Client: My target is the bacterial toxin HigB-2: MRFVETPIFTKEVRDLLADDEYRSLQLALLLRPEQGAVIPGSGGLRKLRWGVGGRGKRGGLRVIYYWAAEEEIFYMLFVYPKNVQEDLTPAQLRVLGRLVREEFK

My starting minibinder is: MESEYEFEGVLGDGELLRLAAFVRAESDEEGRRLTREVARELAEIFSEELGEEVRPRFRIRRVSELPHYPLSPAFYAVLSWLSEEQ

Predicted complex (target, then binder):
């Protein structure tokens, strides 16, 4: 299994997690690749709630990733704090889903 | 050399979109050209999925040089747009 990060994710995760916290996130995904809920209409993207600094899952981050099961690759797309969360609109999801399906056919 | 270029689009209701293209180019001139192509591709996608015309405005600025990125420039641009909305 491999992790492929977008430049967006790399910058964000460096700001939000210590190295050992990020390794714990990666381990959790290795054990349960599908634990993030599929975002309806996204073409298969998953959103994972992740706890930071012992605050539990509710006090932490949202990780957006794609699990390419056949290749055994996690595409780590972006991550943001819970407090900055807005749901994607149906229009945003249609655009995103089209690109996800084209990228991961 | 892979570089990030910011660019803008305008929706039919006048809403401004800010996006970034991540392109591989040998010169700034080529990078800007490729970014315009990404912007035009996205305008078509936005028009088809949103049901309204999108007019790309080309305020293109080189932002940074980054390590290799294996996914398409259009996919990166949409991710950049959505991450700014979060």
């Amino acid at each position: 299994m491999r992790f492929v990060e977008t430049p967006i994710f790399t910058k964000e995760v460096r700001d939000l997690l210590a190295d050992d916290e990020y390794r714990s996130l990666q381990l959790a995904l290795l054990l349960r690749p599908e634990q993030g809920a599929v975002i309806p209409g996204s073409g298969g993207l998953r959103k994972l709630r992740w706890g930071v600094g012992g605050r539990g899952k509710r006090g932490g981050l949202r990780v957006i990733y794609y699990w390419a099961a056949e290749e055994e690759i996690f595409y780590m797309l972006f991550v943001y704090p819970k407090n900055v969360q807005e749901d994607l609109t149906p229009a945003q999801l249609r655009v995103l889903g089209r690109l996800v399906r084209e990228e991961f056919k | 050399m892979e570089s990030e270029y910011e660019f803008e689009g305008v929706l039919g209701d006048g809403e401004l979109l800010r996006l970034a293209a991540f392109v591989r180019a040998e010169s700034d001139e080529e990078g800007r050209r490729l970014t315009r192509e990404v912007a035009r591709e996205l305008a078509e996608i936005f028009s088809e999925e949103l049901g309204e015309e999108v007019r790309p405005r080309f305020r293109i600025r080189r932002v940074s040089e980054l390590p290799h990125y294996p996914l398409s420039p259009a996919f990166y641009a949409v991710l950049s747009w959505l991450s700014e909305e979060q």

Where do they meet?

Consultant: On a target face formed by helical residues P7, I8 and the stretch from A91 to E103, beside strand residues V4, Y75, L77 and F78. The binder presents both helices and a loop. All structures and effects here are model predictions, with no binding measurements behind them. Each step mutates the template, the best binder so far.

Client: How would F75Y+E85D change engagement with the target?

Consultant: It sharply weakens predicted engagement, leaving no reliable pose. In helix 2, binder F75 nestles among target L77, L99, V100 and F104, where a hydroxyl may be costly to bury. Binder E85 only grazes target Q92, though neither mutation is isolated.

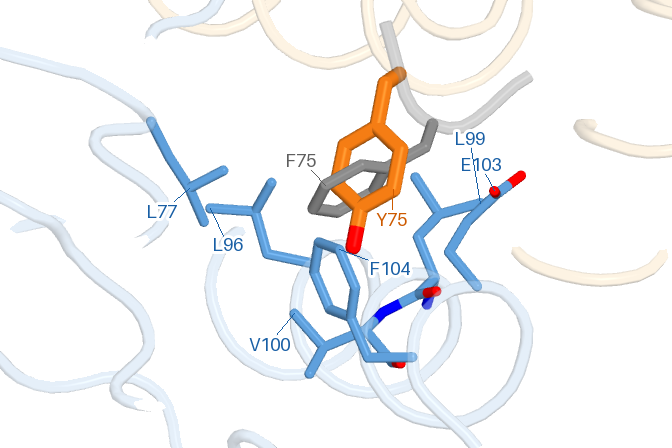
F75Y near target L77, L99 and V100, with the old side chain gray, the new orange and target residues blue. Dashes in these pictures mark polar contacts in a single prediction; only those that persist from model to model count as bonds in the text.

Client: Does E48Q+L79I+Q86V improve binding, or is it a liability?

Consultant: Neither; it's predicted neutral, so the template stays. Binder Q48 replaces a salt bridge to target R98 with a hydrogen bond, I79 still packs against target L77 and F78, and V86 keeps target Y80 while adding Q85.

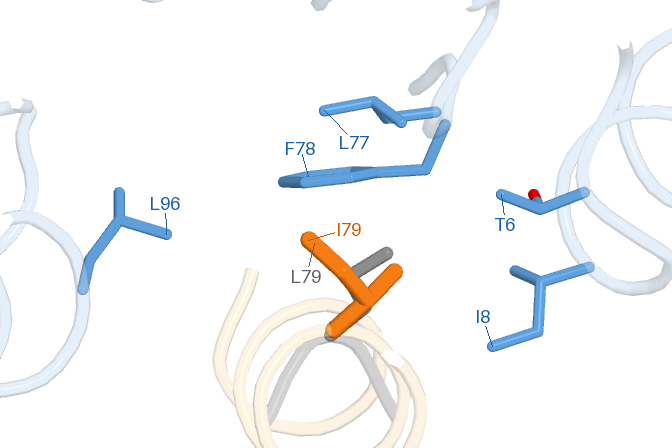
L79I beside target L77 and F78.

Client: Can I order Y69F+L82M+S83D without worrying about losing binding?

Consultant: No, predicted binding drops steeply, with no dependable pose. The binder's loop residue Y69 rests on target T6 and P7, and L82 on target Q92 and L96. Aspartate at 83 could be repelled by nearby target E12, but blame can't be assigned.

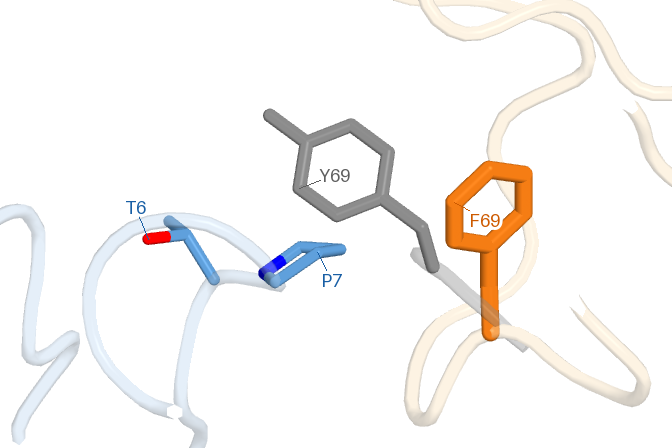
Y69F overlaid on the earlier design's pose, near target T6 and P7.

Client: What would F46M+E85K do to engagement?

Consultant: Predicted engagement is essentially unchanged, and we keep the template. In helix 1, methionine covers target V95 as phenylalanine did, suggesting a ring is unnecessary. Binder K85, like the glutamate, only brushes target Q92.

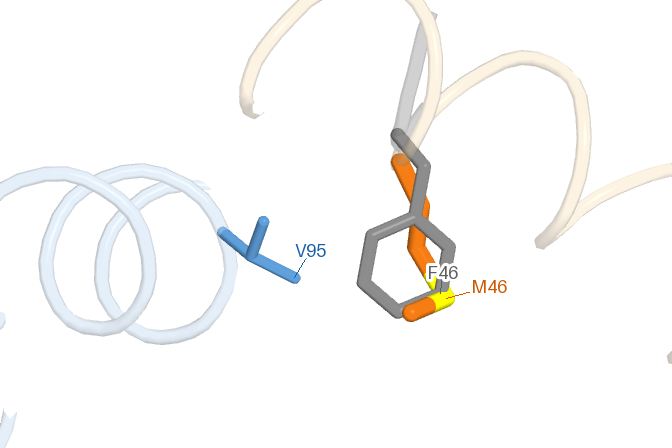
F46M beside target V95.

Client: Is L79G+L82M an improvement or a liability?

Consultant: A predicted liability, with an uncertain pose. Glycine removes the side chain covering target L77 and F78 and may loosen helix 2. Methionine at 82, where leucine met target Q92 and L96, could also contribute.

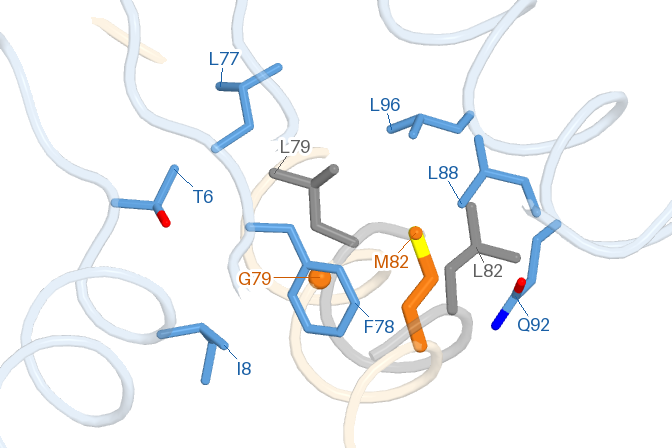
L79G and L82M near target L77, F78, Q92 and L96.

Client: Can I safely order I45L+L71F?

Consultant: No, predicted binding drops. Binder L45 adds target V95 to R98 and L99, and loop residue F71 adds target T6 to Y75, E103 and F104. However, binder Y69 loses target T6 and binder V78 loses target L96, so the new shapes may displace neighbors.

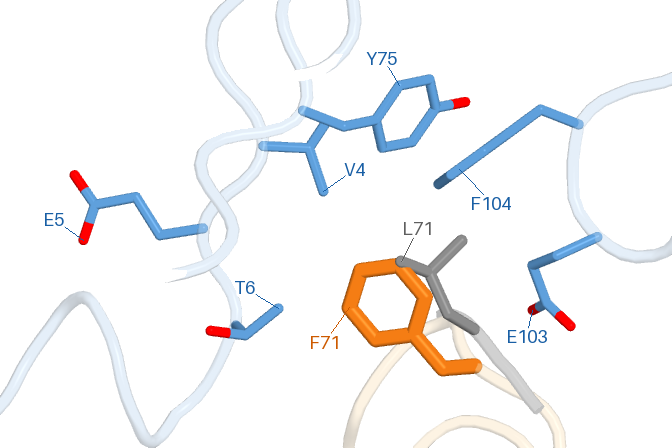
L71F among target T6, Y75, E103 and F104.

Client: How would L82I+S83A+Q86R affect engagement?

Consultant: It strengthens predicted engagement and becomes the template. Binder I82 keeps target Q92 and L96 and gains F78, while A83 settles onto target I8, which serine only skimmed. At the binder's tip, R86 retains target Y80 and adds contacts including a salt bridge to E12. Better nonpolar fit and charge pairing may both help.

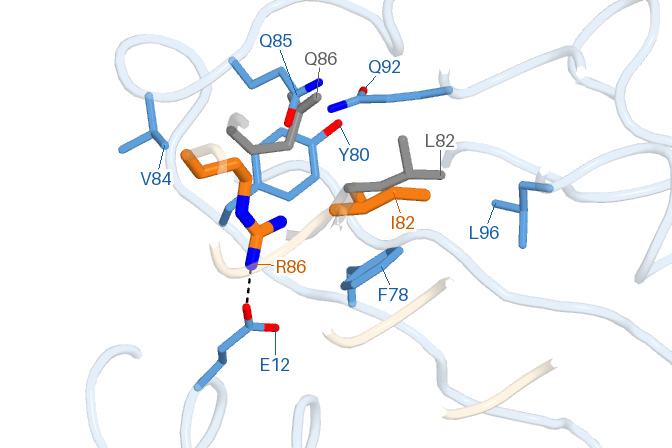
Q86R and L82I near target E12, F78, Y80 and L96.

Client: Does F46Y+V78F help or hurt?

Consultant: It hurts badly in the prediction, and no convincing pose remains. Binder V78 fits against target V95, L96 and L99, where a ring may be too large. Tyrosine at 46 also brings a hydroxyl toward nonpolar target V95.

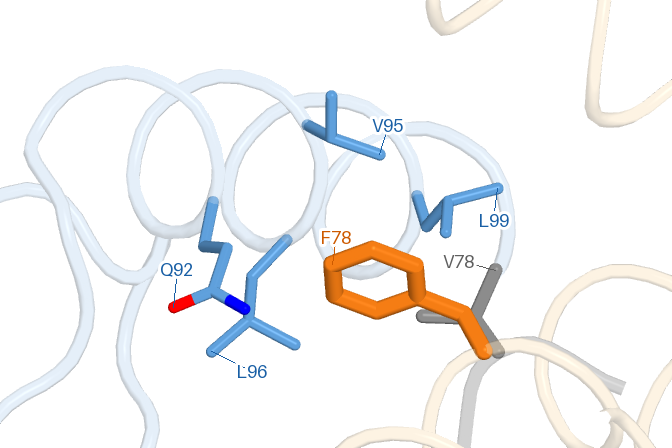
V78F against target V95, L96 and L99.

Client: Can I order F22I+I45V without losing binding?

Consultant: Yes, binding is expected to improve, and both carry forward. On the binder's second strand, I22 packs against target P7, which F22 doesn't consistently reach in the outgoing template. The smaller V45 keeps target R98 but releases L99. With other packing also lost, the contacts only partly explain the gain.

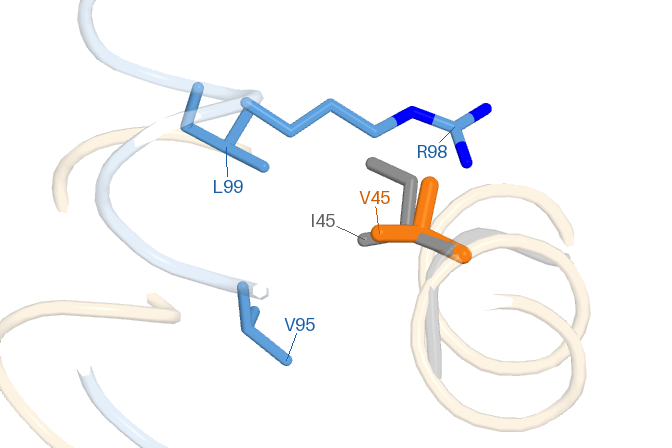
I45V near target R98 and L99.

Client: How would L50H+L71M change engagement?

Consultant: It weakens modelled engagement. Binder H50 still meets target A91, but is more polar than leucine. Binder M71 keeps target Y75 and E103 but loses F104, so leucine's branched shape may fit better.

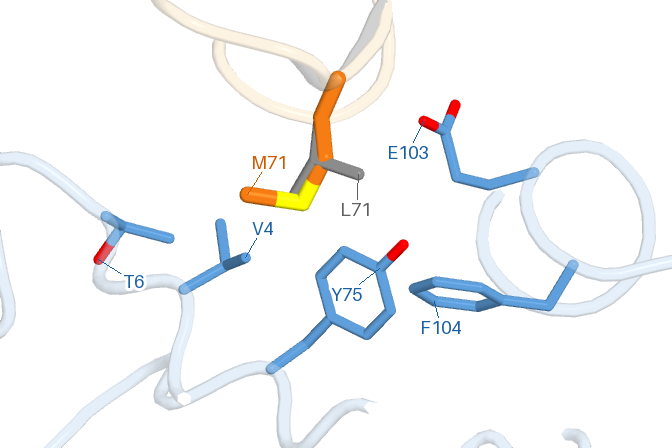
L71M near target Y75, E103 and F104.

Client: Does E48G+L66M improve binding, or is it a liability?

Consultant: Neither; predicted binding holds, and the template stands. Glycine gives up the salt bridge to target R98, while M66, on the binder's fourth strand, preserves contact with target P7. That bridge looks dispensable, though added packing elsewhere may compensate.

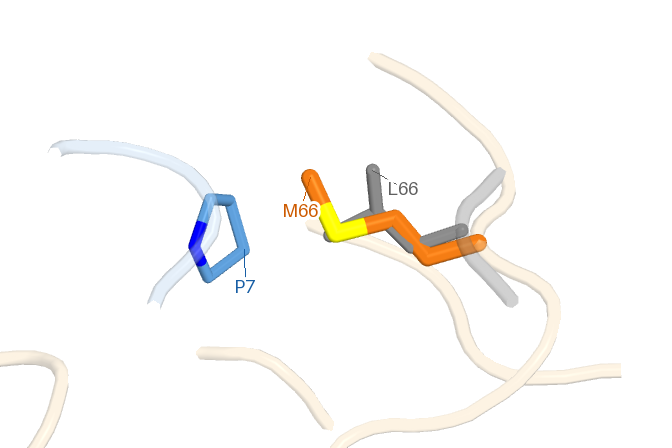
L66M beside target P7.

Client: Is P70Q+Y76D safe to order?

Consultant: No, expect a large loss of binding. The binder's loop proline rests on target V4, which glutamine hardly reaches. Binder Y76 covers target P7 and I8, whereas aspartate makes no lasting contact. Both mutations strip packing from nonpolar surface, a plausible cause.

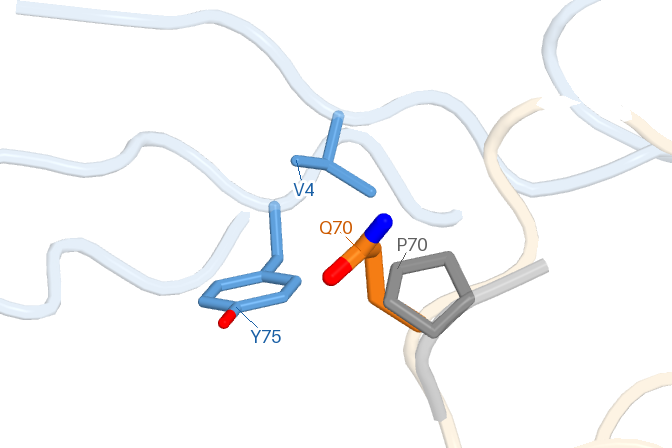
P70Q near target V4 and Y75.

Client: What would Y69F+R86N do to engagement?

Consultant: It strengthens predicted engagement, giving a new template. Binder F69 keeps target T6 and P7 without the hydroxyl. Binder N86 trades the salt bridge to target E12 and packing on F78, Y80 and V84 for a hydrogen bond to target Q85. The contacts don't settle which mutation helps.

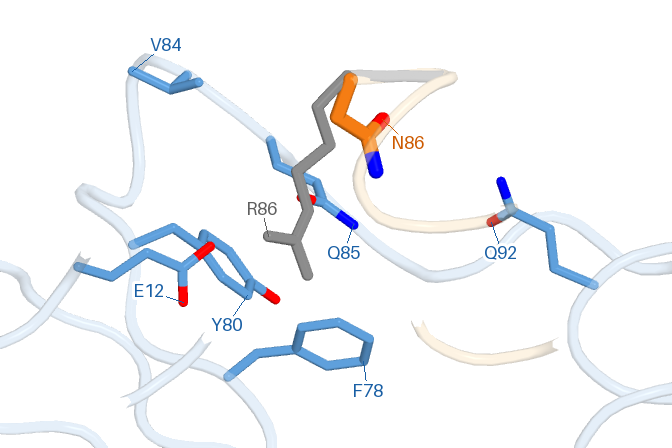
R86N near target E12, Y80 and Q85.

Client: Is L71N+V78L a gain or a liability?

Consultant: A severe predicted liability. Binder N71 hydrogen-bonds to target E103 but abandons the rings of Y75 and F104, probably a poor exchange. Binder L78 retains target V95, L96 and L99, but its bulk may explain why binder W81 loses V95.

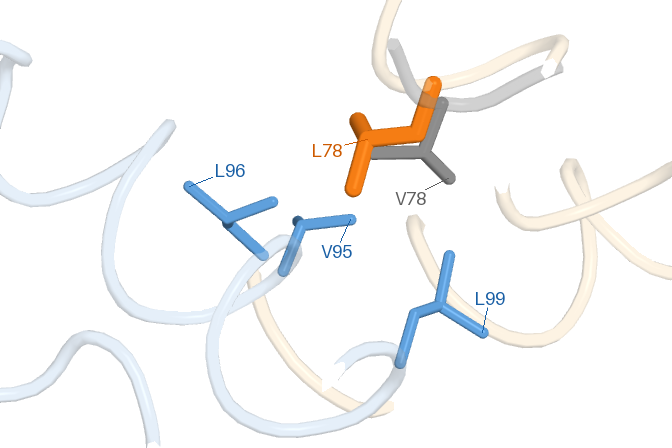
V78L against target V95, L96 and L99.

Client: Can I order S72D+L79A+E85K without worry?

Consultant: No, predicted binding falls sharply. In the binder's loop, D72 keeps a backbone hydrogen bond to target E103 but replaces serine's side-chain bond with a like charge. Binder A79 loses target L77 and L96, keeping F78, and K85 forfeits this template's hydrogen bond to target Q92. Any of these could matter.

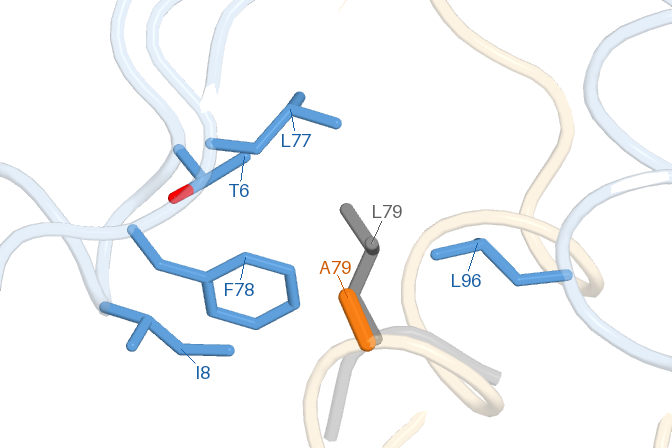
L79A near target L77, F78 and L96.

Client: How would E52V+A74E alter engagement?

Consultant: Predicted engagement stays about level, so neither is kept. Binder loop position 52 has no persistent target contact either way, and 74, in helix 2, only grazes target L99. Both appear peripheral.

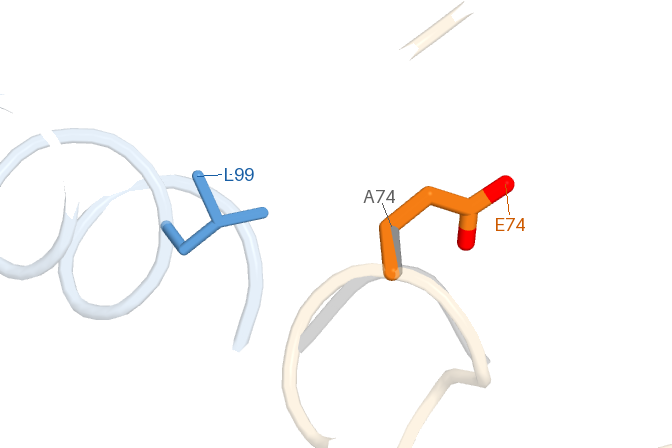
A74E near target L99.

Client: Does R24E+N86R improve binding or hurt it?

Consultant: It hurts predicted binding. Binder R86 regains the salt bridge to target E12 but loses the hydrogen bond to target Q85. Loop position 24 has no stable target contact with either charge, so any effect there is presumably indirect.

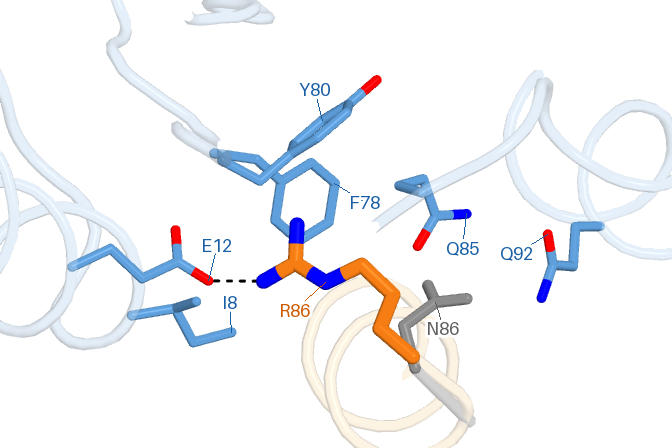
N86R near target E12, Y80 and Q85.

Client: Can I order D13N+N86R without losing binding?

Consultant: Yes, predicted binding holds steady, though the template stays. Binder loop position 13 remains off the interface, and R86 again swaps target Q85 for E12. Arginine seems tolerable, which points toward R24E in the previous step without proving it.

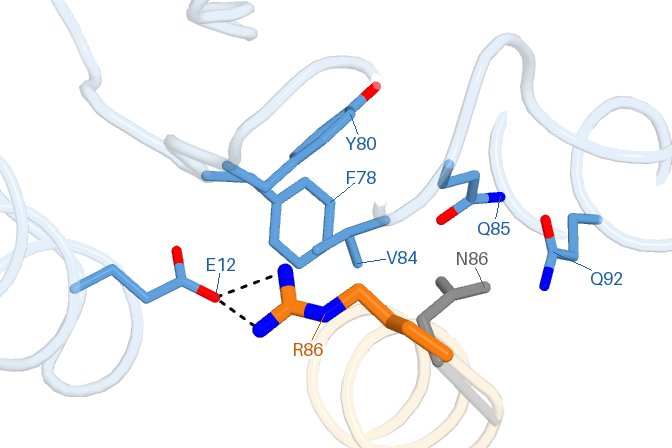
N86R near target E12, V84 and Q85.

Client: Which design comes out best overall?

Consultant: The one carrying F22I+I45V+Y69F+L82I+S83A+Q86N. Its predicted binding is far better than the start's, with a confidently modelled interface: MESEYEFEGVLGDGELLRLAAIVRAESDEEGRRLTREVARELAEVFSEELGEEVRPRFRIRRVSELPHFPLSPAFYAVLSWIAEEN

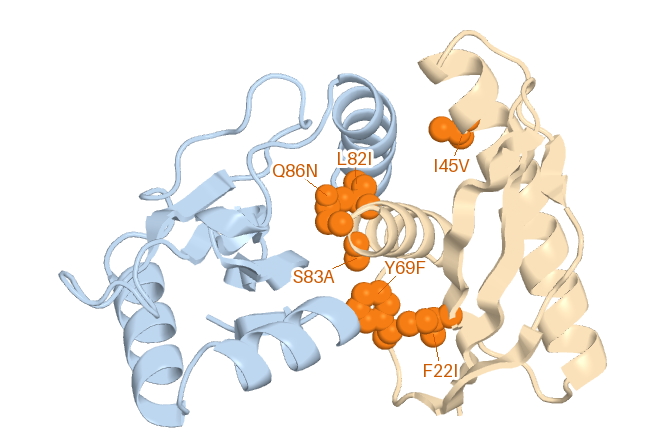
The final complex, target pale blue and binder pale orange, with side chains that differ from the start as orange spheres.

Client: What does this target want from a binder?

Consultant: The predictions favor closely fitted nonpolar side chains, although every mutation was judged in combination. Binder helix 2 carries the core: F75 against target L77, L99 and V100, a compact V78 against target V95, L96 and L99, leucine or isoleucine at 79, and I82 against target F78 and L96. Binder I22, F69, Y76 and A83 cover the target's T6 to I8 patch. The loop suits P70, L71 against target Y75 and F104, and an uncharged hydrogen-bond donor, S72, facing target E103.

Helix 1 keeps nonpolar residues at 45, 46 and 50, while binder 48, 52, 74 and 86 appear more forgiving. The predictions argue against enlarging 78, shrinking 79, putting polar groups at 71 or 75, and placing acids at 72, 76 or 83.